The starting design is a 121-residue nanobody (VHH) against a type II toxin-antitoxin system RelE/ParE family toxin from a Flavobacteriales bacterium. It lays CDR3 along a basic helix of the target, while CDR1, CDR2 and part of the framework cover a neighboring hydrophobic patch.

Target sequence: MTLEVSTSARQRLLGIWKRIRDGSSVERAEKVEERLLLRANELLAEPLKGPPEPHLAELNEGHRFLLLGRYKIIYRIIGEVIHITDFFDTKQHPSRMRG

Starting nanobody: QVQLVESGGGLVQAGGSLRLSCAASGFTEIIVMMHWYRQAPGKEREWVAAIIVSDGSTHYADSVKGRFTISRDNAKNTVYLQMNSLKPEDTAVYYCNVEAEDPDLFNYDYWGQGTQVTVSS

In silico complex, binder last:
């Protein structure tokens, strides 16, 4: 299995990093980014560990999530590839979640 | 010291009901999600249900939707699995699993020892 982070998810991760940098510090922003990426990499060993994501259920594309703090890591599995589709801040409205 | 104590398993006839409990104690981390898993003899452990602590949302495997309900006591770190319309294929050891987070956002998985559920035809 391989893991791929979509362009959209990378943009969301950068947005999270900038918000934390501006609200706290570069050091805290880098720590949170590292933890989000480490959390996502757990899927390489356990691809089905995340429960189904109900906010994306109507897409019927098998989206799942992992939690880290207030963030969800949204992903789906296509063949032997794990696609990270979003790093979603649960303080945002669920309609902004990307599949 | 972290302890997870499952209870409520037993022998029940098909069509019957059981309620499993898992009492969680001794955590220094913040509990973020609680799960039930099961393992039948000769099979891999499978995920059954989860509840997210922060918002109470619930999630189920397709094989148990409509028959099983996960809930938790908001005053205690206790999670329940109400199992209705039980079938022989639900026979398994049921395990409580707790995901917890420390302040550095490291995740930890804790497992109970399991409780046997046997559904006779």

Numbering is sequential along each chain, with no antibody scheme applied. The binder's M33, W47, I52 and H59 share the patch formed by target P51, P52, P54, F65 and L67. In CDR3, E99 and N107 engage target R39, D104 pairs with target K31, L105 and F106 lean on target R35, and E101 reaches the backbone of target G69.

Structures and binding outcomes here are all computed predictions, not measurements. Each design is one edit to the parent, meaning the best design so far, and is judged against it.

It is the L105->P variant that is assessed first, and its predicted binding is far weaker than the parent's. The CDR3 leucine rests against target R35 and L68, whereas the proline version cannot be placed reliably. Proline has less reach and restricts the backbone, so it may spoil both the packing and the loop's shape.

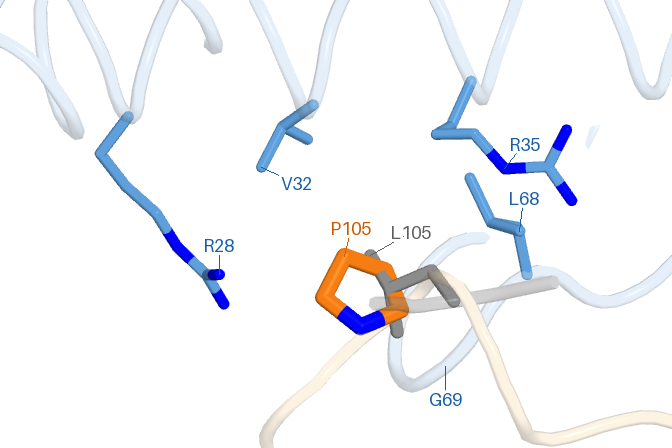
L105->P near target R35, L68 and G69, with the old side chain gray, the new one orange and target residues blue. Dashes in these pictures mark polar contacts in a single prediction; the text counts only contacts that most of the models share.

For N107->L, the predicted consequence is that binding worsens sharply. The CDR3 asparagine hydrogen-bonds to target R39 and lies against it, and with leucine no dependable complex emerges. Leucine removes the polar group and adds bulk, and this design alone cannot say which matters.

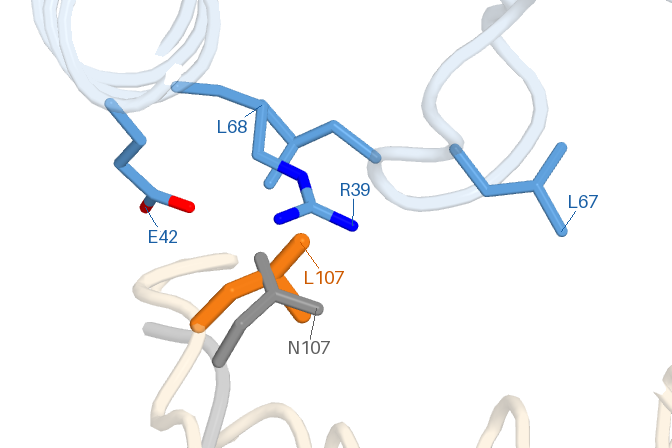
N107->L beside target R39, E42, L67 and L68.

Looking at E101->T, the computed binding verdict is unfavorable. Glutamate extends from CDR3 to hydrogen-bond with the backbone of target G69, while the threonine variant's placement is uncertain. Threonine can form hydrogen bonds too, but is probably too short to make this one.

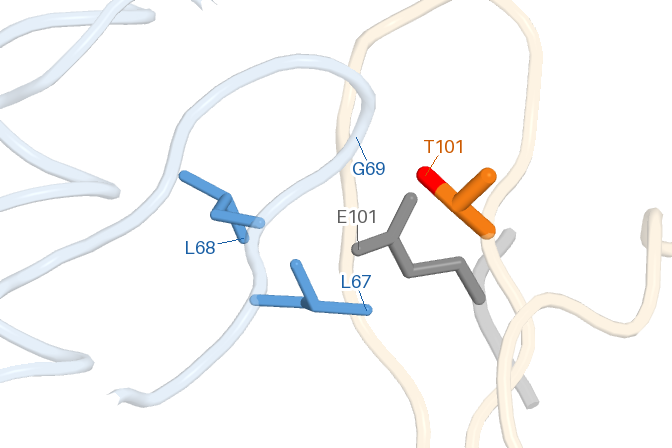
E101->T with target L67, L68 and G69.

A quick pass on E101->D: it seems to hurt predicted binding badly. Aspartate keeps the charge and is only one methylene shorter, yet it yields no trustworthy pose. Negative charge alone is apparently insufficient, and the bond to target G69 may need glutamate's full reach.

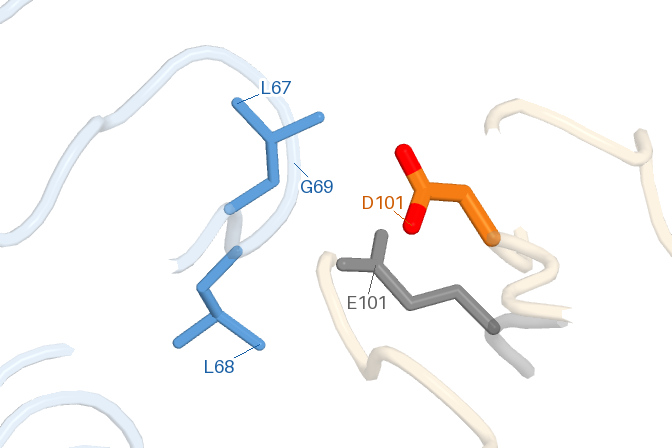
E101->D next to target L67, L68 and G69.

The N107->V variant is predicted to bind more strongly than the parent. Valine gives up asparagine's hydrogen bond to target R39 but stays against that side chain, so the bond looks dispensable. Given the leucine result, the likely preference is for a compact group that fits along the arginine. V107 is carried forward.

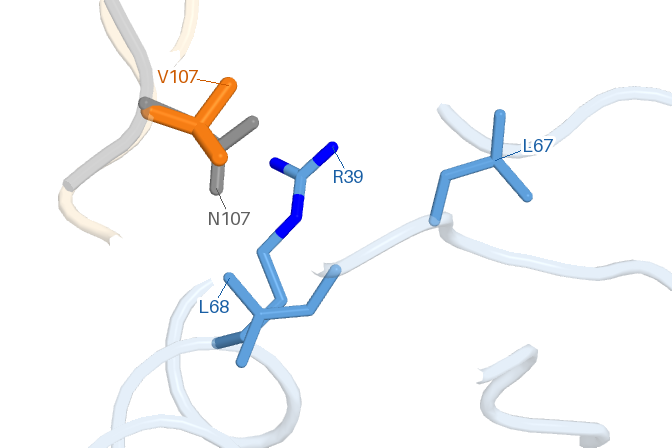
N107->V alongside target R39, L67 and L68.

With A50->M, modeled binding worsens greatly. This CDR2 alanine only grazes target P51, and the methionine variant finds no convincing position on the target. A light contact need not mean spare room: the longer side chain may crowd the target's proline loop or neighboring binder residues.

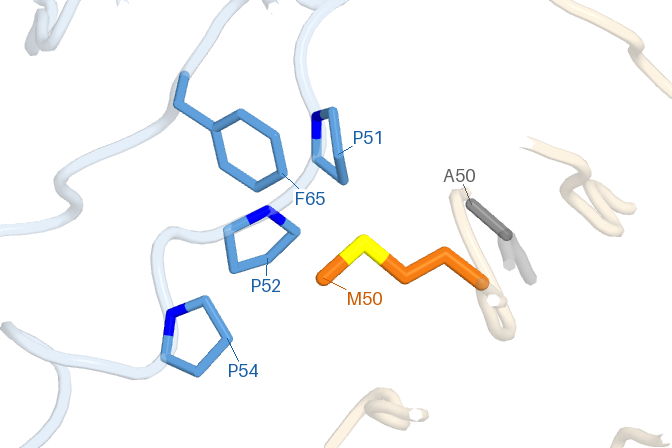
A50->M facing target P51, P52, P54 and F65.

On H35->Y, the verdict for predicted binding is unfavorable. The binder's CDR1 histidine just brushes target P51, and tyrosine makes only glancing contact with target K49 and P51. The larger ring gains no solid packing, though these contacts do not really explain the decline.

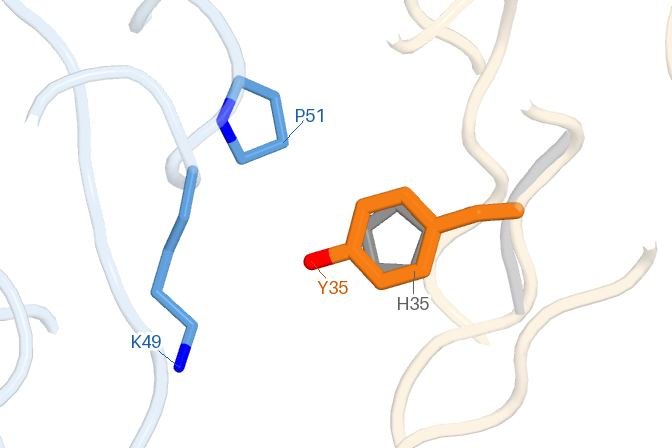
H35->Y near target K49 and P51.

Checking M33->I, the edit seems to hurt computed binding. From CDR1, methionine spans target P51, F65 and L67, while isoleucine keeps only L67. Both are hydrophobic, so the difference is probably shape, with a long, flexible chain spreading across the patch better than a short, branched one.

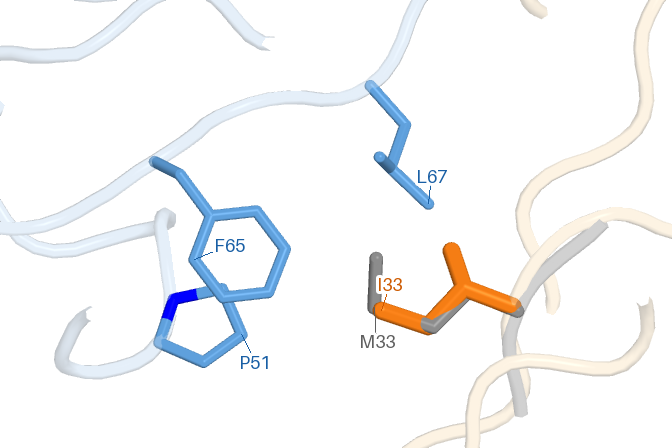
M33->I against target P51, F65 and L67.

It is E101->R that is assessed next, and its expected binding is much weaker than the parent's. The glutamate that bonds to target G69 is gone, and no reliable arrangement results. Arginine cannot stand in as a hydrogen-bond acceptor, and its positive charge may also be unwelcome on this basic surface.

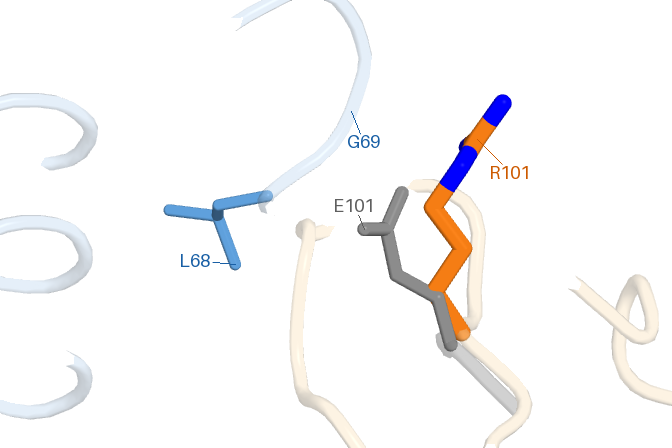
E101->R beside target L68 and G69.

The consequence of D109->Y is that predicted binding improves. The CDR3 aspartate forms a salt bridge with target K49 but also sits near the like charge of target E46. Tyrosine lies against K49 and hydrogen-bonds to target R39, while binder M33 loses its packing with target P51. Relief of repulsion, the new contacts or both could account for the gain. Y109 joins V107 in the parent.

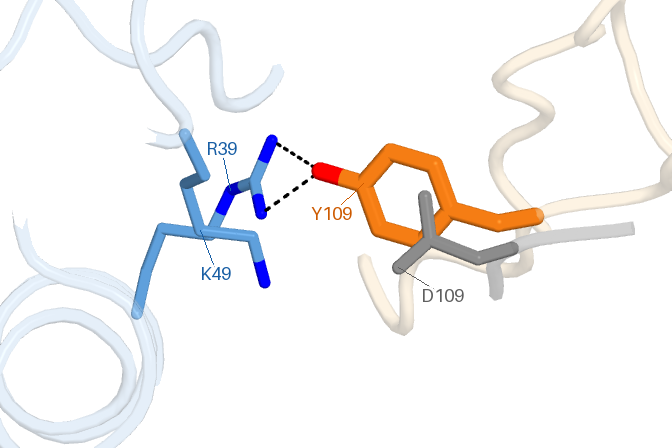
D109->Y with target R39 and K49.

Looking at Y109->L, the modeled binding verdict is strongly unfavorable. Tyrosine engages target R39 and K49, whereas leucine leaves the complex poorly defined. Leucine is also uncharged, so merely avoiding a negative charge at this position does not appear to be enough.

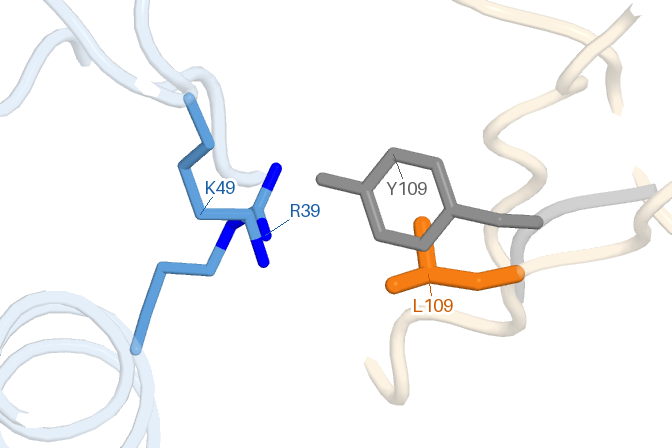
Y109->L near target R39 and K49.

A quick look at V107->I suggests it hurts predicted binding severely. Valine nestles against target R39, but with one more carbon the nanobody no longer settles into a credible pose. Together with the earlier leucine at this position, that points to a tight size limit.

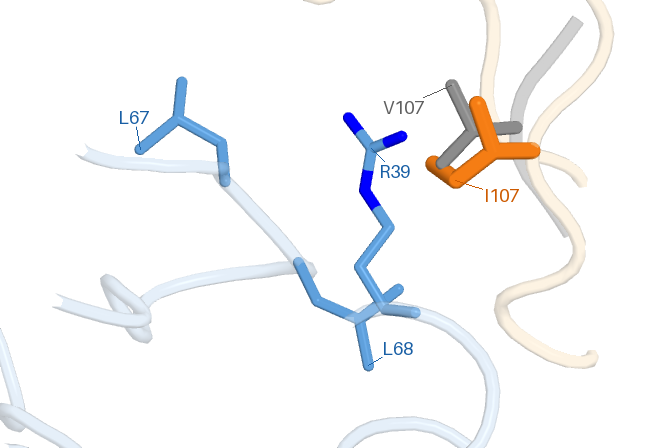
V107->I next to target R39, L67 and L68.

The I52->Y variant has far weaker computed binding than the parent. The CDR2 isoleucine sits on target F65, and the tyrosine version has no dependable placement. Pairing two aromatic rings can be favorable, but here the bigger, more polar side chain plausibly does not fit.

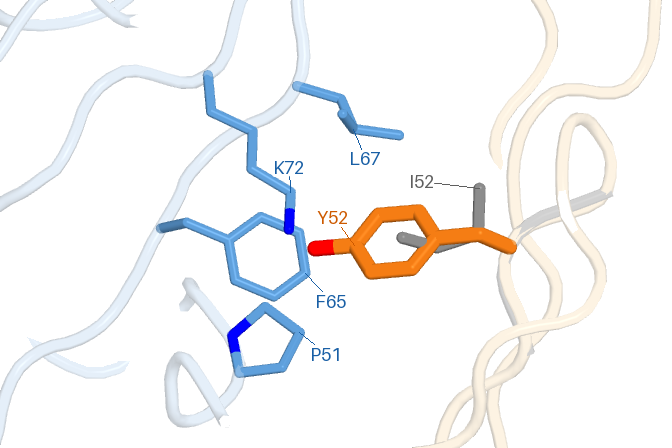
I52->Y laid onto the parent's pose, with target P51, F65, L67 and K72.

For V107->R, the prediction is that binding worsens by a wide margin. Arginine still lies along target R39 and adds a hydrogen bond to the backbone of target L67, but it brings two positive charges together. Elsewhere, binder M33 regains target P51 and binder Y109 loses its packing against target K49. Repulsion and bulk probably outweigh the added contacts.

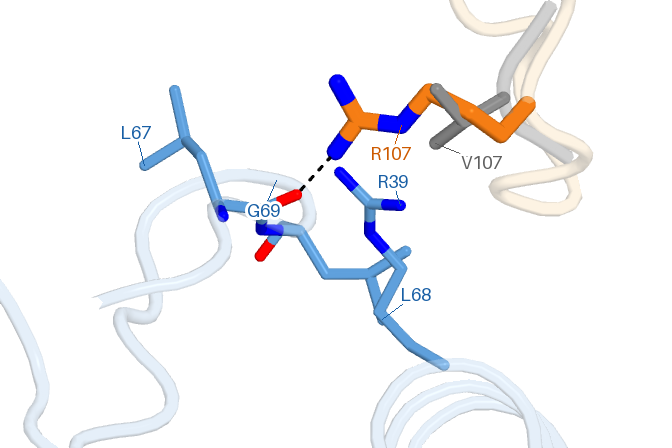
V107->R among target R39, L67, L68 and G69.

Turning to Y109->E, the expected effect on binding is unfavorable. Tyrosine's contacts with target R39 and K49 disappear, and the new carboxylate sits close to target E46. This likely restores the repulsion the original aspartate faced, now without the compensating salt bridge.

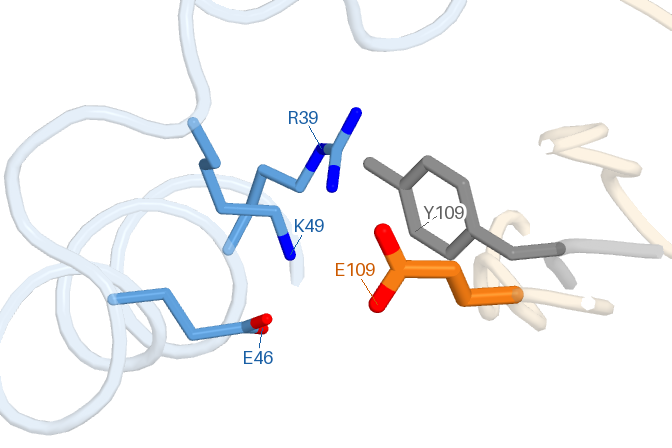
Y109->E with target R39, E46 and K49.

A quick pass on E99->Q: it seems to hurt modeled binding. This CDR3 position trades its salt bridge with target R39 for a hydrogen bond to the backbone of target L67. Binder V32, E101 and P103 pick up contacts with target L67, L68 and R28, respectively, while binder H59 and Y109 lose packing with target P51 and K49. Since glutamine is nearly the same size, the missing charge is the likeliest cause.

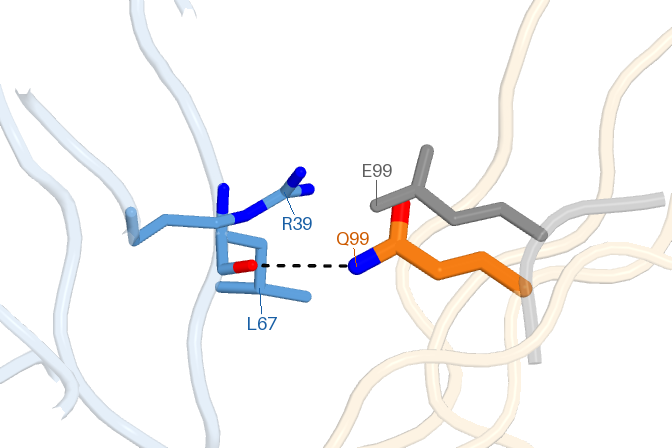
E99->Q beside target R39 and L67.

It is H59->V that is assessed here, and its predicted binding is stronger than the parent's. In the parent, this CDR2 histidine touches target P51, P54 and F65 and hydrogen-bonds to the backbone of target P52. Valine retains only P51 and P54, so the contacts alone do not explain the gain. A small nonpolar group may simply suit the proline rings and cost less to bury. V59 is kept, along with V107 and Y109.

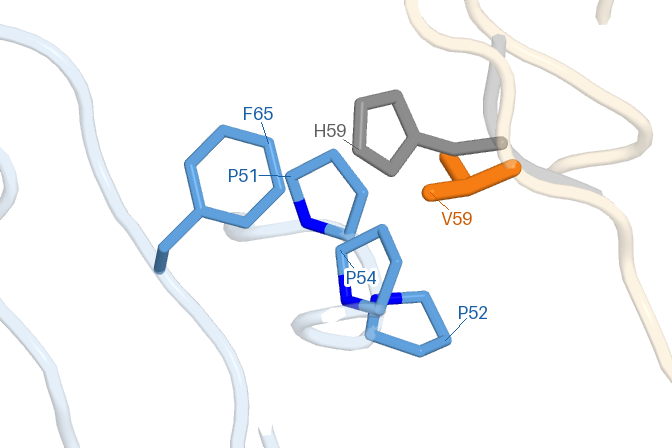
H59->V facing target P51, P52, P54 and F65.

When Y109->L is made on this new parent, computed binding worsens. Leucine holds no lasting contact with the target in place of tyrosine's with R39 and K49. Binder E101 gains packing against target L68, which apparently does not make up the difference.

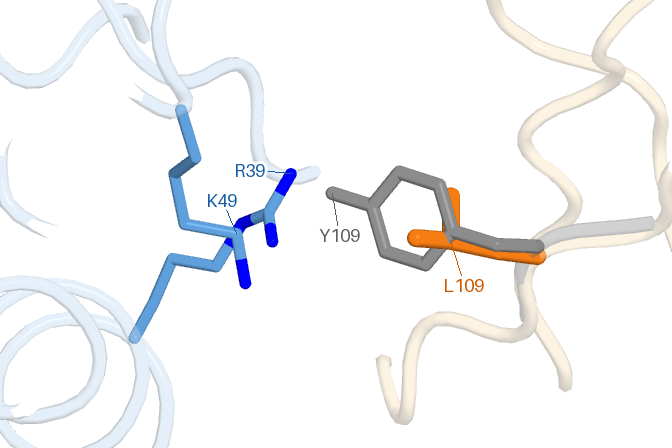
Y109->L shown with target R39 and K49.

Looking at Y109->S, the predicted binding verdict is neutral. Serine also lacks a persistent target contact, while binder H35 now settles against target P51. Tyrosine's contacts with target R39 and K49 therefore seem less essential than they look. One reading that fits every variant here is that the position prefers an uncharged residue with a polar group. The parent keeps Y109.

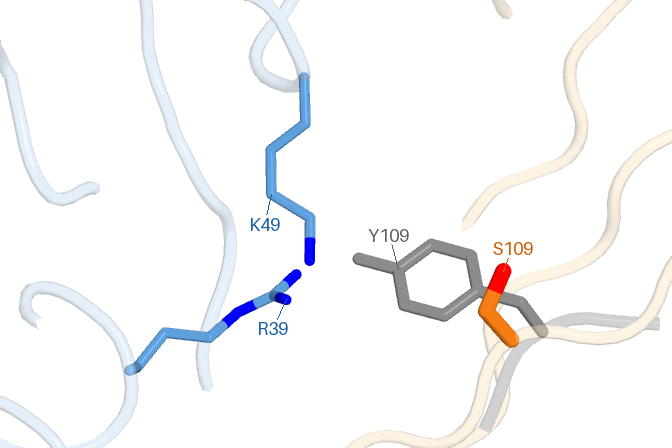
Y109->S near target R39 and K49.

The best design overall carries H59->V, N107->V and D109->Y. It is predicted to bind far better than the starting nanobody, and its interface is modeled with confidence.

Final sequence: QVQLVESGGGLVQAGGSLRLSCAASGFTEIIVMMHWYRQAPGKEREWVAAIIVSDGSTVYADSVKGRFTISRDNAKNTVYLQMNSLKPEDTAVYYCNVEAEDPDLFVYYYWGQGTQVTVSS

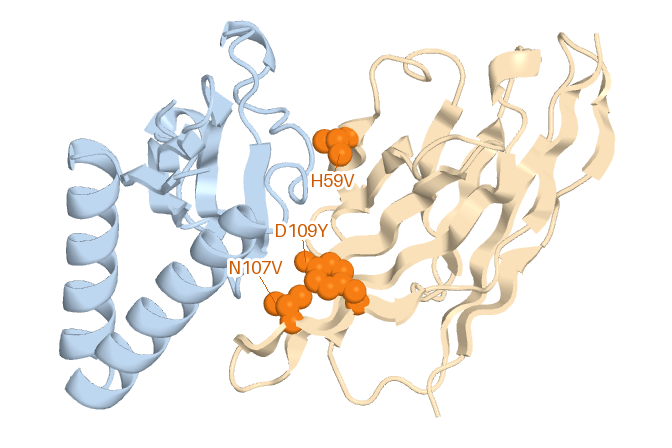
The whole final complex, with the target pale blue, the binder pale orange and the side chains changed from the start as orange spheres.

On the target's hydrophobic patch, the predictions favor nonpolar side chains of well-matched size. Binder M33 supplies a flexible chain across target F65 and L67, I52 adds an aliphatic contact to F65, and V59 sits against target P51 and P54. Binder W47 covers target P51 and P52, although no edit tests it. Avoid swapping the binder's M33 for a shorter, branched residue or adding bulk at its positions 35, 50 and 52.

Around the target's basic helix, the predictions favor an acid at binder position 99 to pair with target R39, and a compact valine at 107 beside that same arginine. They also favor glutamate at 101 to reach the backbone of target G69, and leucine at 105 against target R35 and L68, with the untested binder F106 also resting on R35. Binder position 109 does best uncharged but polar, with tyrosine and serine about equal. The things to avoid in CDR3 are proline at 105, a shorter or positive residue at 101, larger aliphatic residues or arginine at 107, and either leucine or an acid at 109, where a negative charge ends up close to target E46.